Editing a nanobody against Drosophila GH25086

The target, GH25086: MRTTRNYCNDKKLKNLVTFPEITIGQGKLKYIIAKVFVHDESEQSKIVIRGVPRVKYHFDVYDQLQKEASAQDLCTECLGGGQMVHDNDKKYIKIYGRLQRLGKADHLETREILRANSQYAAYNIDAESIGMDI

The starting nanobody, numbered sequentially rather than by an antibody scheme: QVQLVESGGGLVQPGGSLRLSCAASGITINNGFVGWYRQAPGKQRELVARSLRTPSTKYADSVKGRFTISRDNDKSTVYLQMNSLKPEDTAVYYCNIIGPVLSTGSVEESWGQGTQVTVSS

A model of the two together, with the target as the first chain:
């Protein structure tokens, strides 16, 4: 049982509000989708997207997210990952592939999160449906 | 210049329903936490419901299944639907928002003045 929180103006809640929802590089990326939350308050969370070029493993992307979140006293849970192409010049994003070890990303969910962000609202975003592909 | 104005409180019989509204100005609710707290006489203020964006919603155990928090971002308004009200729900209910203040862009916590809810036969 958790104690009643006395920190409604808690720095951790403000940190979660300001924590970047989307940080993706240019070109071919390994991407993850993850939950960021206040430790011991997992219902107080945000879904985030990170995409990084030229990393060896998807876990490297998640490790970078974990460091970013830890610096703000926030916890993470990886929800999945895949591949992304981000072409800012063409206003185009492609989301595809599957990643079994970190969970399956729902690329349609990732697309809708991107579309809701003002930076990407005018982008052409192609997302593969993750169906029965094994 | 942040102003949060609650409405919709009043007197209701046990088992009844009320819908509280909180109109926000000067602060953005889109990417912020919105919430409701309550304070009964002689008791500490307690969290009733808080939401960041769906599905991130927390309810006090005593109200789960009976109360529903929601928001209308276009109207800058936060709601609390209260069903199956009990005498124990009697309290002053306060709207709370943690979000960017429009004049500064800084994330701040803001409170309303409260609205009385009384559940009595």
């Amino acid at each position: 049982m958790r104690t009643t929180r006395n920190y409604c103006n808690d720095k951790k809640l403000k940190n979660l509000v300001t924590f970047p929802e989307i940080t993706i590089g240019q070109g071919k990326l390994k991407y993850i989708i993850a939950k960021v939350f206040v430790h011991d308050e997992s219902e107080q969370s945000k879904i985030v997207i990170r995409g990084v070029p030229r990393v060896k493993y998807h876990f490297d992307v998640y490790d970078q997210l974990q460091k970013e979140a830890s610096a703000q006293d926030l916890c993470t849970e990886c929800l999945g990952g895949g591949q992304m192409v981000h072409d800012n010049d063409k206003k185009y994003i492609k989301i595809y592939g599957r990643l079994q070890r970190l969970g399956k990303a729902d690329h349609l969910e990732t697309r809708e999160i991107l579309r809701a962000n003002s930076q990407y609202a005018a982008y052409n975003i192609d997302a593969e449906s993750i169906g029965m592909d094994i | 210049q942040v102003q949060l104005v609650e409405s919709g409180g009043g007197l209701v019989q046990p088992g009844g329903s009320l819908r509280l509204s909180c109109a926000a100005s000067g602060i953005t609710i889109n990417n912020g936490f919105v919430g409701w707290y309550r304070q009964a006489p002689g008791k500490q203020r307690e969290l009733v419901a808080r939401s960041l964006r769906t599905p991130s919603t927390k309810y006090a155990d005593s109200v789960k299944g009976r109360f529903t928090i929601s928001r209308d971002n276009d109207k800058s308004t936060v709601y609390l639907q209260m069903n199956s009200l009990k005498p124990e729900d009697t309290a002053v209910y306060y709207c709370n928002i943690i979000g960017p203040v429009l004049s500064t862009g800084s994330v701040e916590e803001s409170w309303g003045q409260g609205t009385q809810v009384t559940v009595s036969s």

Every structure and every effect on binding described here was computed, not measured.

1. Carrying L52D, the binder was predicted to attach less firmly. Its CDR2 residue L52 had rested against target L16 and K46, and the aspartate variant could not be placed reliably. Even with a lysine nearby, a charge probably suited this greasy contact poorly.

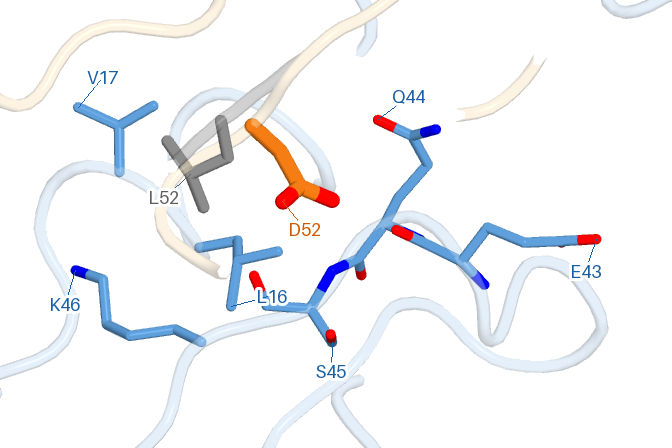
L52D laid onto the earlier pose near target L16 and K46, with the old side chain gray, the new one orange and target residues blue. Only one of the repeated predictions is pictured each time, with dashes for its possible hydrogen bonds; some don't hold up in repeat predictions, and the text doesn't count them.

2. The R50N and S56Y variant's affinity was estimated to be lower than that of the best design so far. In CDR2, R50 had touched target L13 and hydrogen-bonded to Q44, though near the like-charged R5, while S56 had bonded to the target backbone at E43 and S45. No dependable pose emerged, and neither edit could be blamed alone.

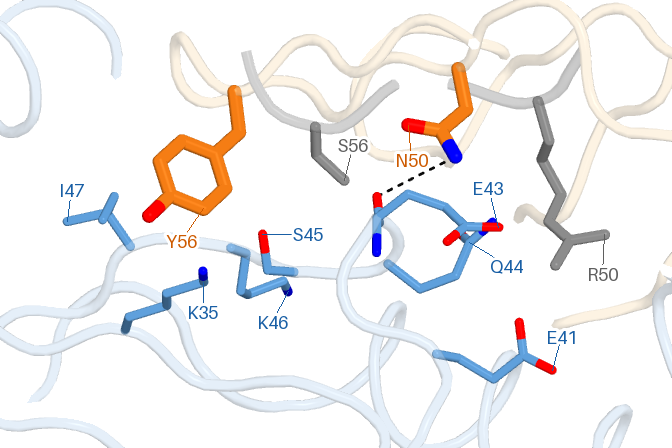
R50N and S56Y near target E41, E43, Q44 and S45.

3. With K58Y, the modelled complex seemed more loosely bound, and its arrangement was uncertain. K58, in CDR2, had formed a salt bridge with target E41, a pairing that neutral tyrosine cannot supply.

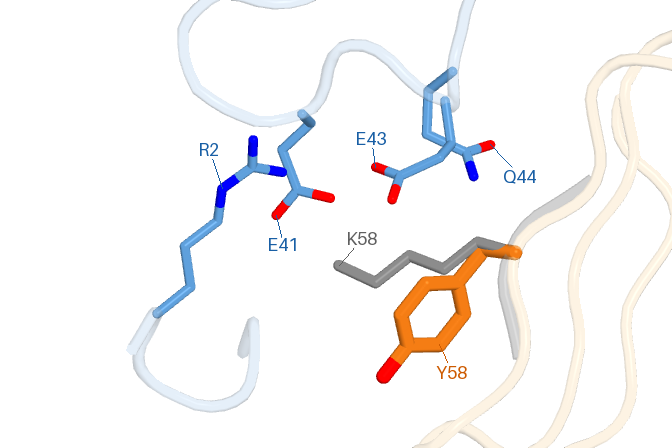
K58Y laid onto the earlier pose near target E41.

4. Carrying P55T and E109S, the binder was predicted to attach more firmly, and both edits were kept. Position 55, in CDR2, had no consistent contact before or after. In CDR3, E109 had only grazed target K14, whereas S109 hydrogen-bonded to D10. Trading an acid for a hydroxyl beside an aspartate plausibly helped, but the edits were not tested separately.

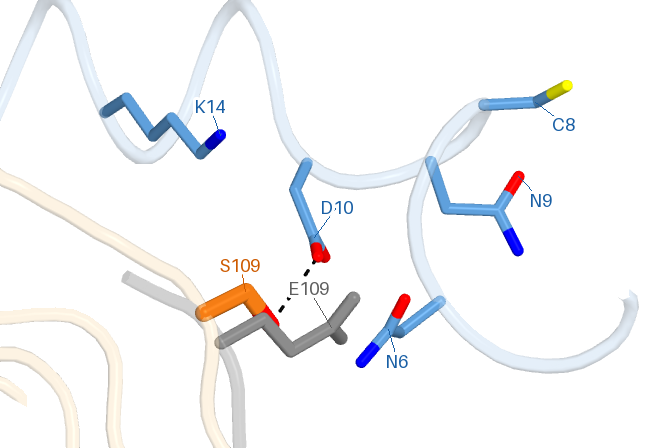
E109S near target D10 and K14.

5. The I98R variant's affinity was estimated to be far lower than that of the best design so far, with no trustworthy pose. I98, in CDR3, had nestled against L13 and K14 on a target helix. Arginine probably brought unwelcome bulk and charge between that leucine and lysine.

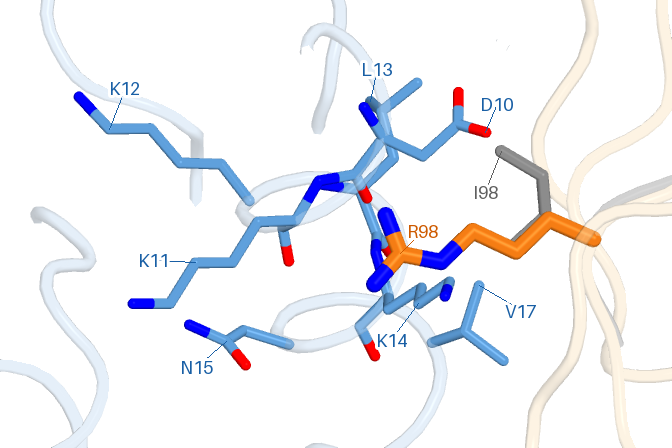
I98R laid onto the earlier pose near target L13 and K14.

6. With I98G, the modelled complex seemed much more loosely bound and again had no clear arrangement. Glycine left no side chain to meet target L13 and K14. Together with the arginine result, this suggested a need for isoleucine's nonpolar bulk.

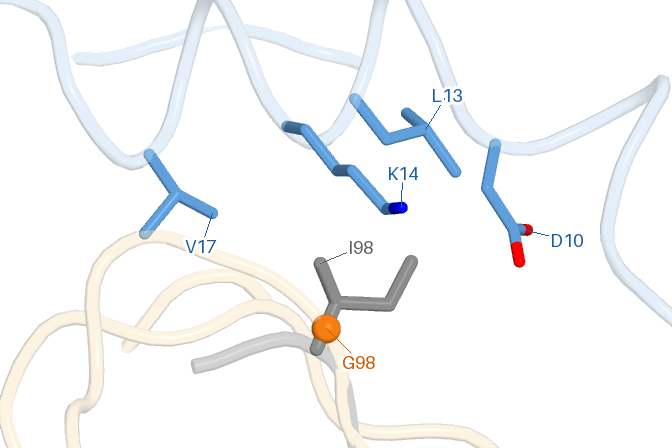
I98G laid onto the earlier pose near target L13 and K14.

7. Carrying L52F, the binder was predicted to attach more firmly, and this became the best design so far. The ring kept leucine's contacts with target L16 and K46 and also reached Q44 and S45, probably filling the space better. Binder R50 gained a backbone hydrogen bond with Q44, although S56 lost its bond to target S45 and R53 came near the like-charged target K46.

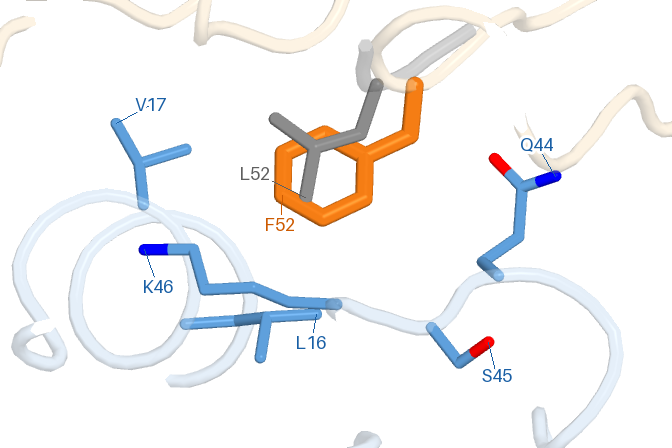
L52F among target L16, Q44, S45 and K46.

8. The F33L and S56Q variant's affinity was estimated to be lower than that of the best design so far. In CDR1, F33 had spanned target L13, L16, V17 and Q44, but leucine reached only L13 and V17. Q56 exchanged serine's bond to target E43 for bonds with Q44 and S45, while binder R50 lost its hold on L13 and Q44. The lost contacts may have outweighed the new ones, though the edits' shares were unresolved.

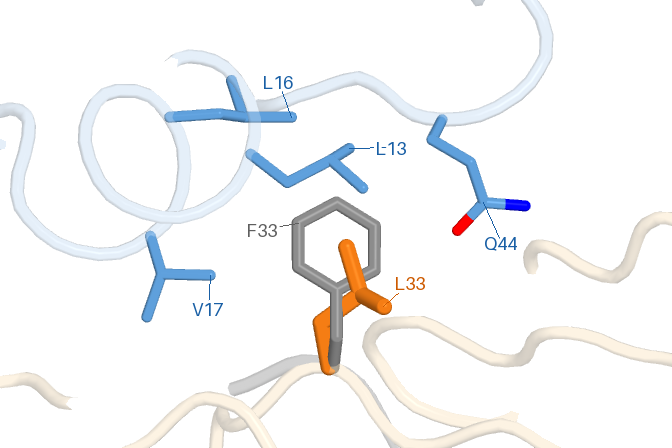
F33L facing target L13, L16, V17 and Q44.

9. With T57A, the modelled complex seemed more tightly bound, and the edit was carried forward. This CDR2 position only brushed target Q44 either way, so its own contacts did not explain the gain. Binder R53 now leaned on target K46, and binder K58 on E41, hinting that the loop had settled differently.

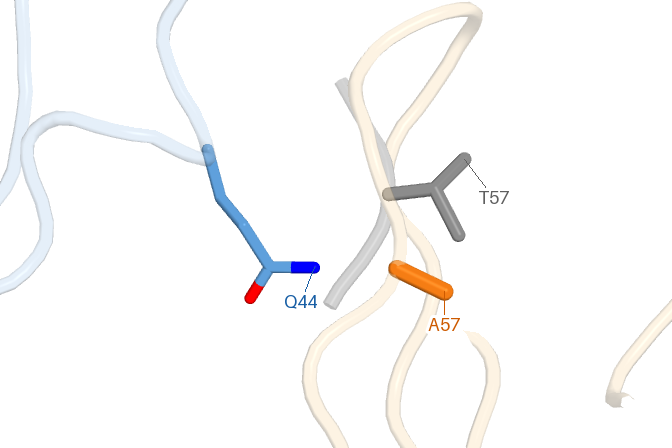
T57A beside target Q44.

10. Carrying P100R, the binder was predicted to attach less firmly. The CDR3 proline had lightly touched target V17, and arginine found no lasting partner. Binder E108 lost its salt bridge with target K14, and K58 its snug fit against E41. Proline's rigidity may have been holding CDR3 in shape.

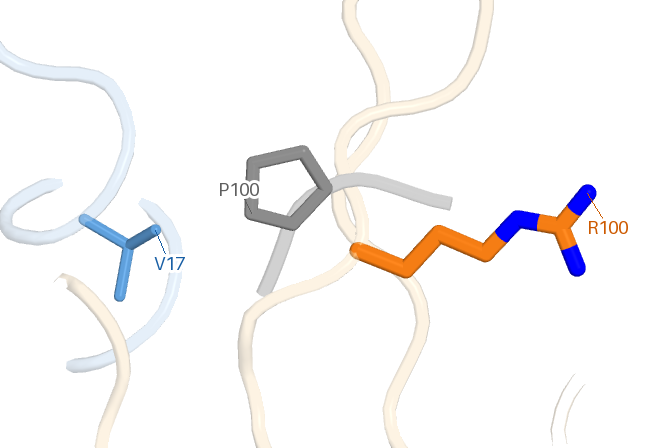
P100R near target V17.

11. The A57S and V107Y variant's affinity was estimated to be lower than that of the best design so far. Position 57 still only skimmed target Q44. In CDR3, V107 had lain against target K14, V17 and T18; tyrosine kept the latter two but met K14 through a backbone hydrogen bond. Binder S56 gained a backbone bond with Q44, but the E108 bridge to K14 and the close fit of K58 against E41 disappeared. The ring may have been too large, though A57S could also have contributed.

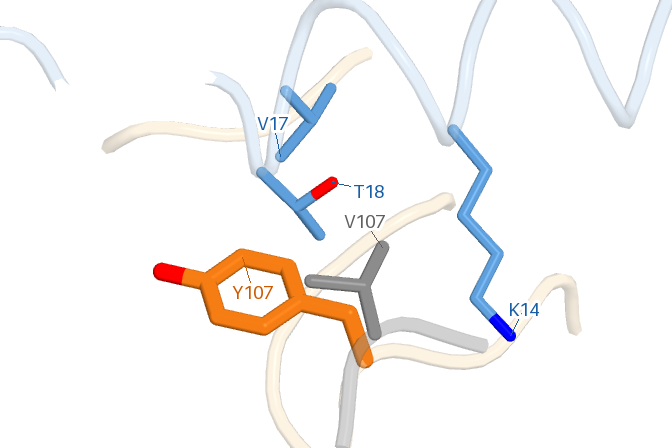
V107Y near target K14, V17 and T18.

12. With R53N and T55V, the modelled complex seemed more loosely bound. In CDR2, R53 had formed a salt bridge with target E21 and leaned on K46, whereas asparagine merely grazed S45. T55 had by now come to rest against target Q44, a contact valine did not keep. Binder S56 gained a bond to the E43 backbone, and K58 fitted less closely against E41. The lost bridge was a plausible cause, but was not isolated.

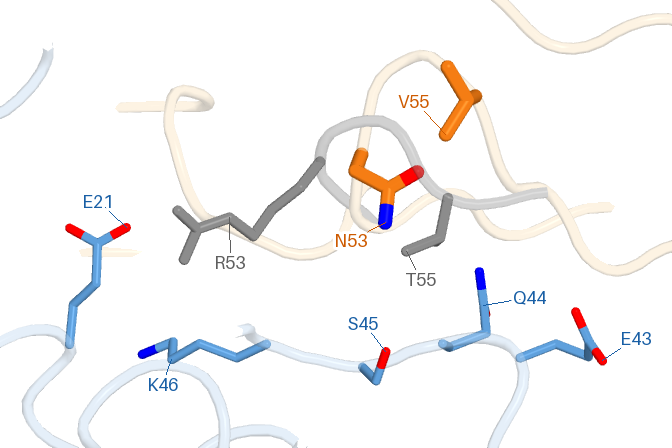
R53N and T55V near target E21, Q44, S45 and K46.

13. Carrying F33Q and R50L, the binder was predicted to attach far less firmly and could not be positioned reliably. Glutamine replaced the ring covering target L13, L16 and V17 with a polar group. Leucine could not reproduce R50's side-chain hydrogen bond to target Q44 or the salt bridge it now made with E41. Either change might have sufficed.

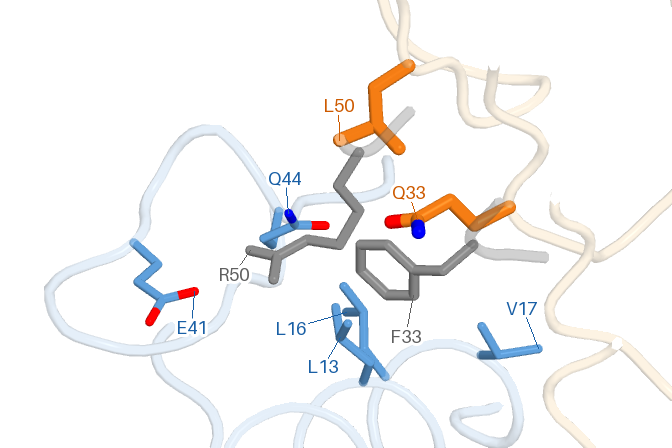
F33Q and R50L near target L13, L16, V17, E41 and Q44.

14. The T55S variant's affinity was estimated to be close to that of the best design so far, which retained threonine. Serine kept the contact with target Q44 and hydrogen-bonded to the S45 backbone. Binder S56 gained a backbone bond with Q44, while K58 sat less snugly against E41. These changes apparently balanced out.

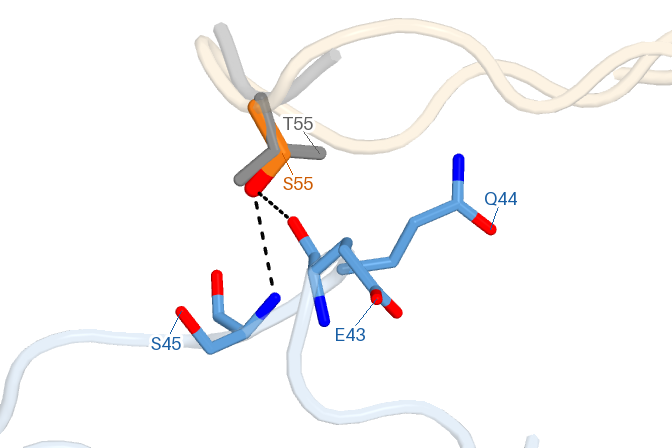
T55S near target E43, Q44 and S45.

15. With R50Y, the modelled complex seemed much more loosely bound, with no credible pose. Arginine had combined contact with target L13, hydrogen bonds with Q44 and a salt bridge to E41. A stiff, neutral ring probably could not do all these jobs, and here no second edit clouded the result.

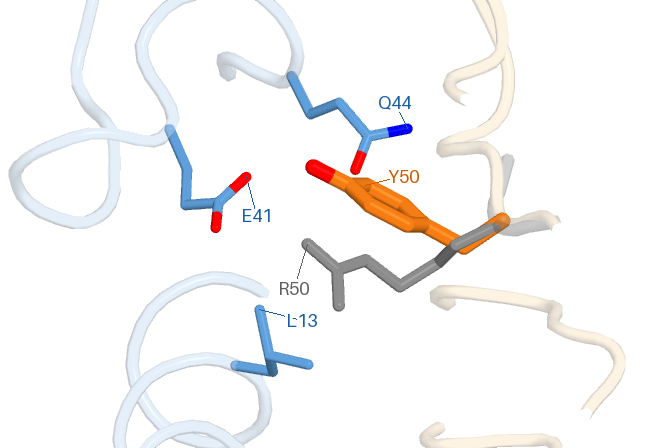
R50Y laid onto the earlier pose near target L13, E41 and Q44.

16. Carrying F52L, the binder was predicted to attach less firmly. The restored leucine touched target L16 and K46 but fell short of Q44 and S45. Binder R53 drew away from K46, and K58 picked up a contact with Q44. This reversal supported the value of the ring's wider reach.

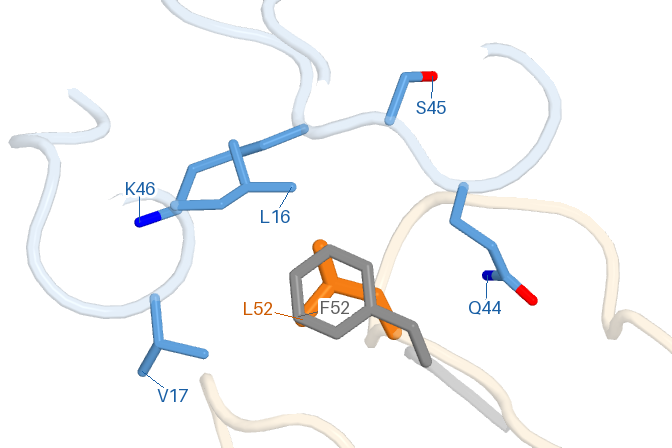
F52L among target L16, Q44, S45 and K46.

17. The S56N variant's affinity was estimated to be about equal to that of the best design so far, so serine stayed. By this stage S56 only skimmed target E43 and Q44, and asparagine only Q44, presumably leaving little to gain or lose.

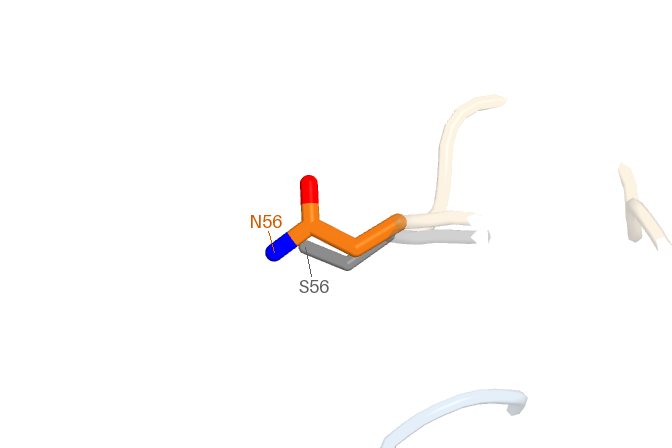
S56N, with no target residue close enough to be drawn.

18. With F33A, the modelled complex seemed much more loosely bound, and the binder shifted. The ring's contacts with target L13, L16, V17 and Q44 shrank to a faint touch on V17. Binder F52 and I98 now met V17, but R53 left target K46 and T55 left Q44. The ring had probably anchored the pose.

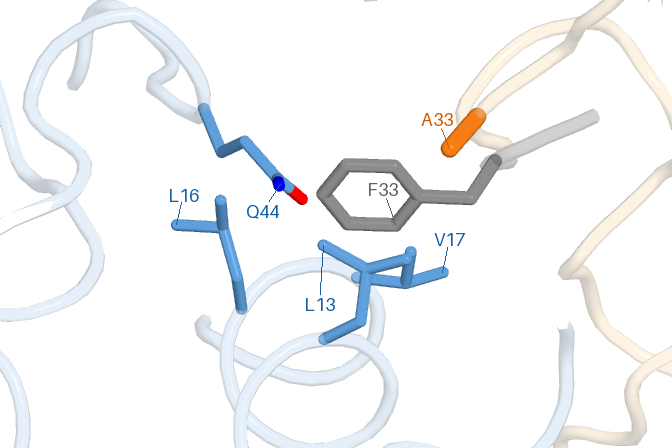
F33A facing target L13, L16, V17 and Q44.

The best design overall was candidate 9, carrying L52F, P55T, T57A and E109S. It was predicted to bind far better than the starting nanobody, with moderate confidence in the modelled interface.

Its sequence: QVQLVESGGGLVQPGGSLRLSCAASGITINNGFVGWYRQAPGKQRELVARSFRTTSAKYADSVKGRFTISRDNDKSTVYLQMNSLKPEDTAVYYCNIIGPVLSTGSVESSWGQGTQVTVSS

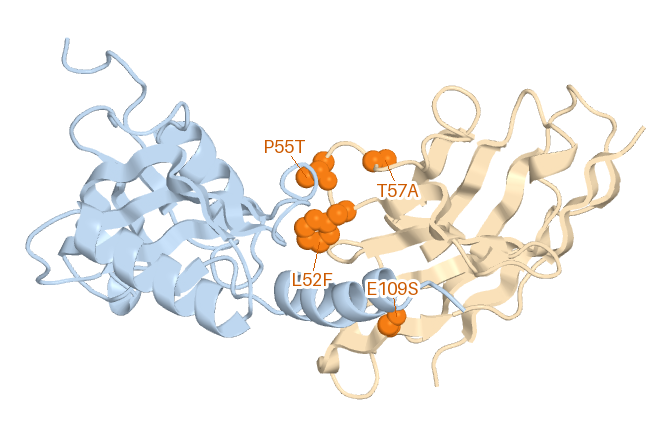
The whole final complex, with the target pale blue, the binder pale orange and side chains that differ from the start as orange spheres.

The predictions favored nonpolar cover for the target's helical L13, L16 and V17 and the neighbouring stretch from Q44 to K46. The binder supplied it with phenylalanines at 33 and 52 and isoleucine at 98, while V107 lay alongside. Around this core, they favored complementary charges: binder R50 and K58 for target E41, and, on less direct evidence, R53 for E21 and E108 for K14. Binder S109 offered a hydroxyl to target D10, though its separate worth was untested. Threonine or serine served at binder position 55, serine or asparagine at 56, alanine at 57 and proline at 100. The changes to avoid were shrinking the side chain at 33, 52 or 98, putting charge at 52 or 98, and giving up the basic residues facing target E41.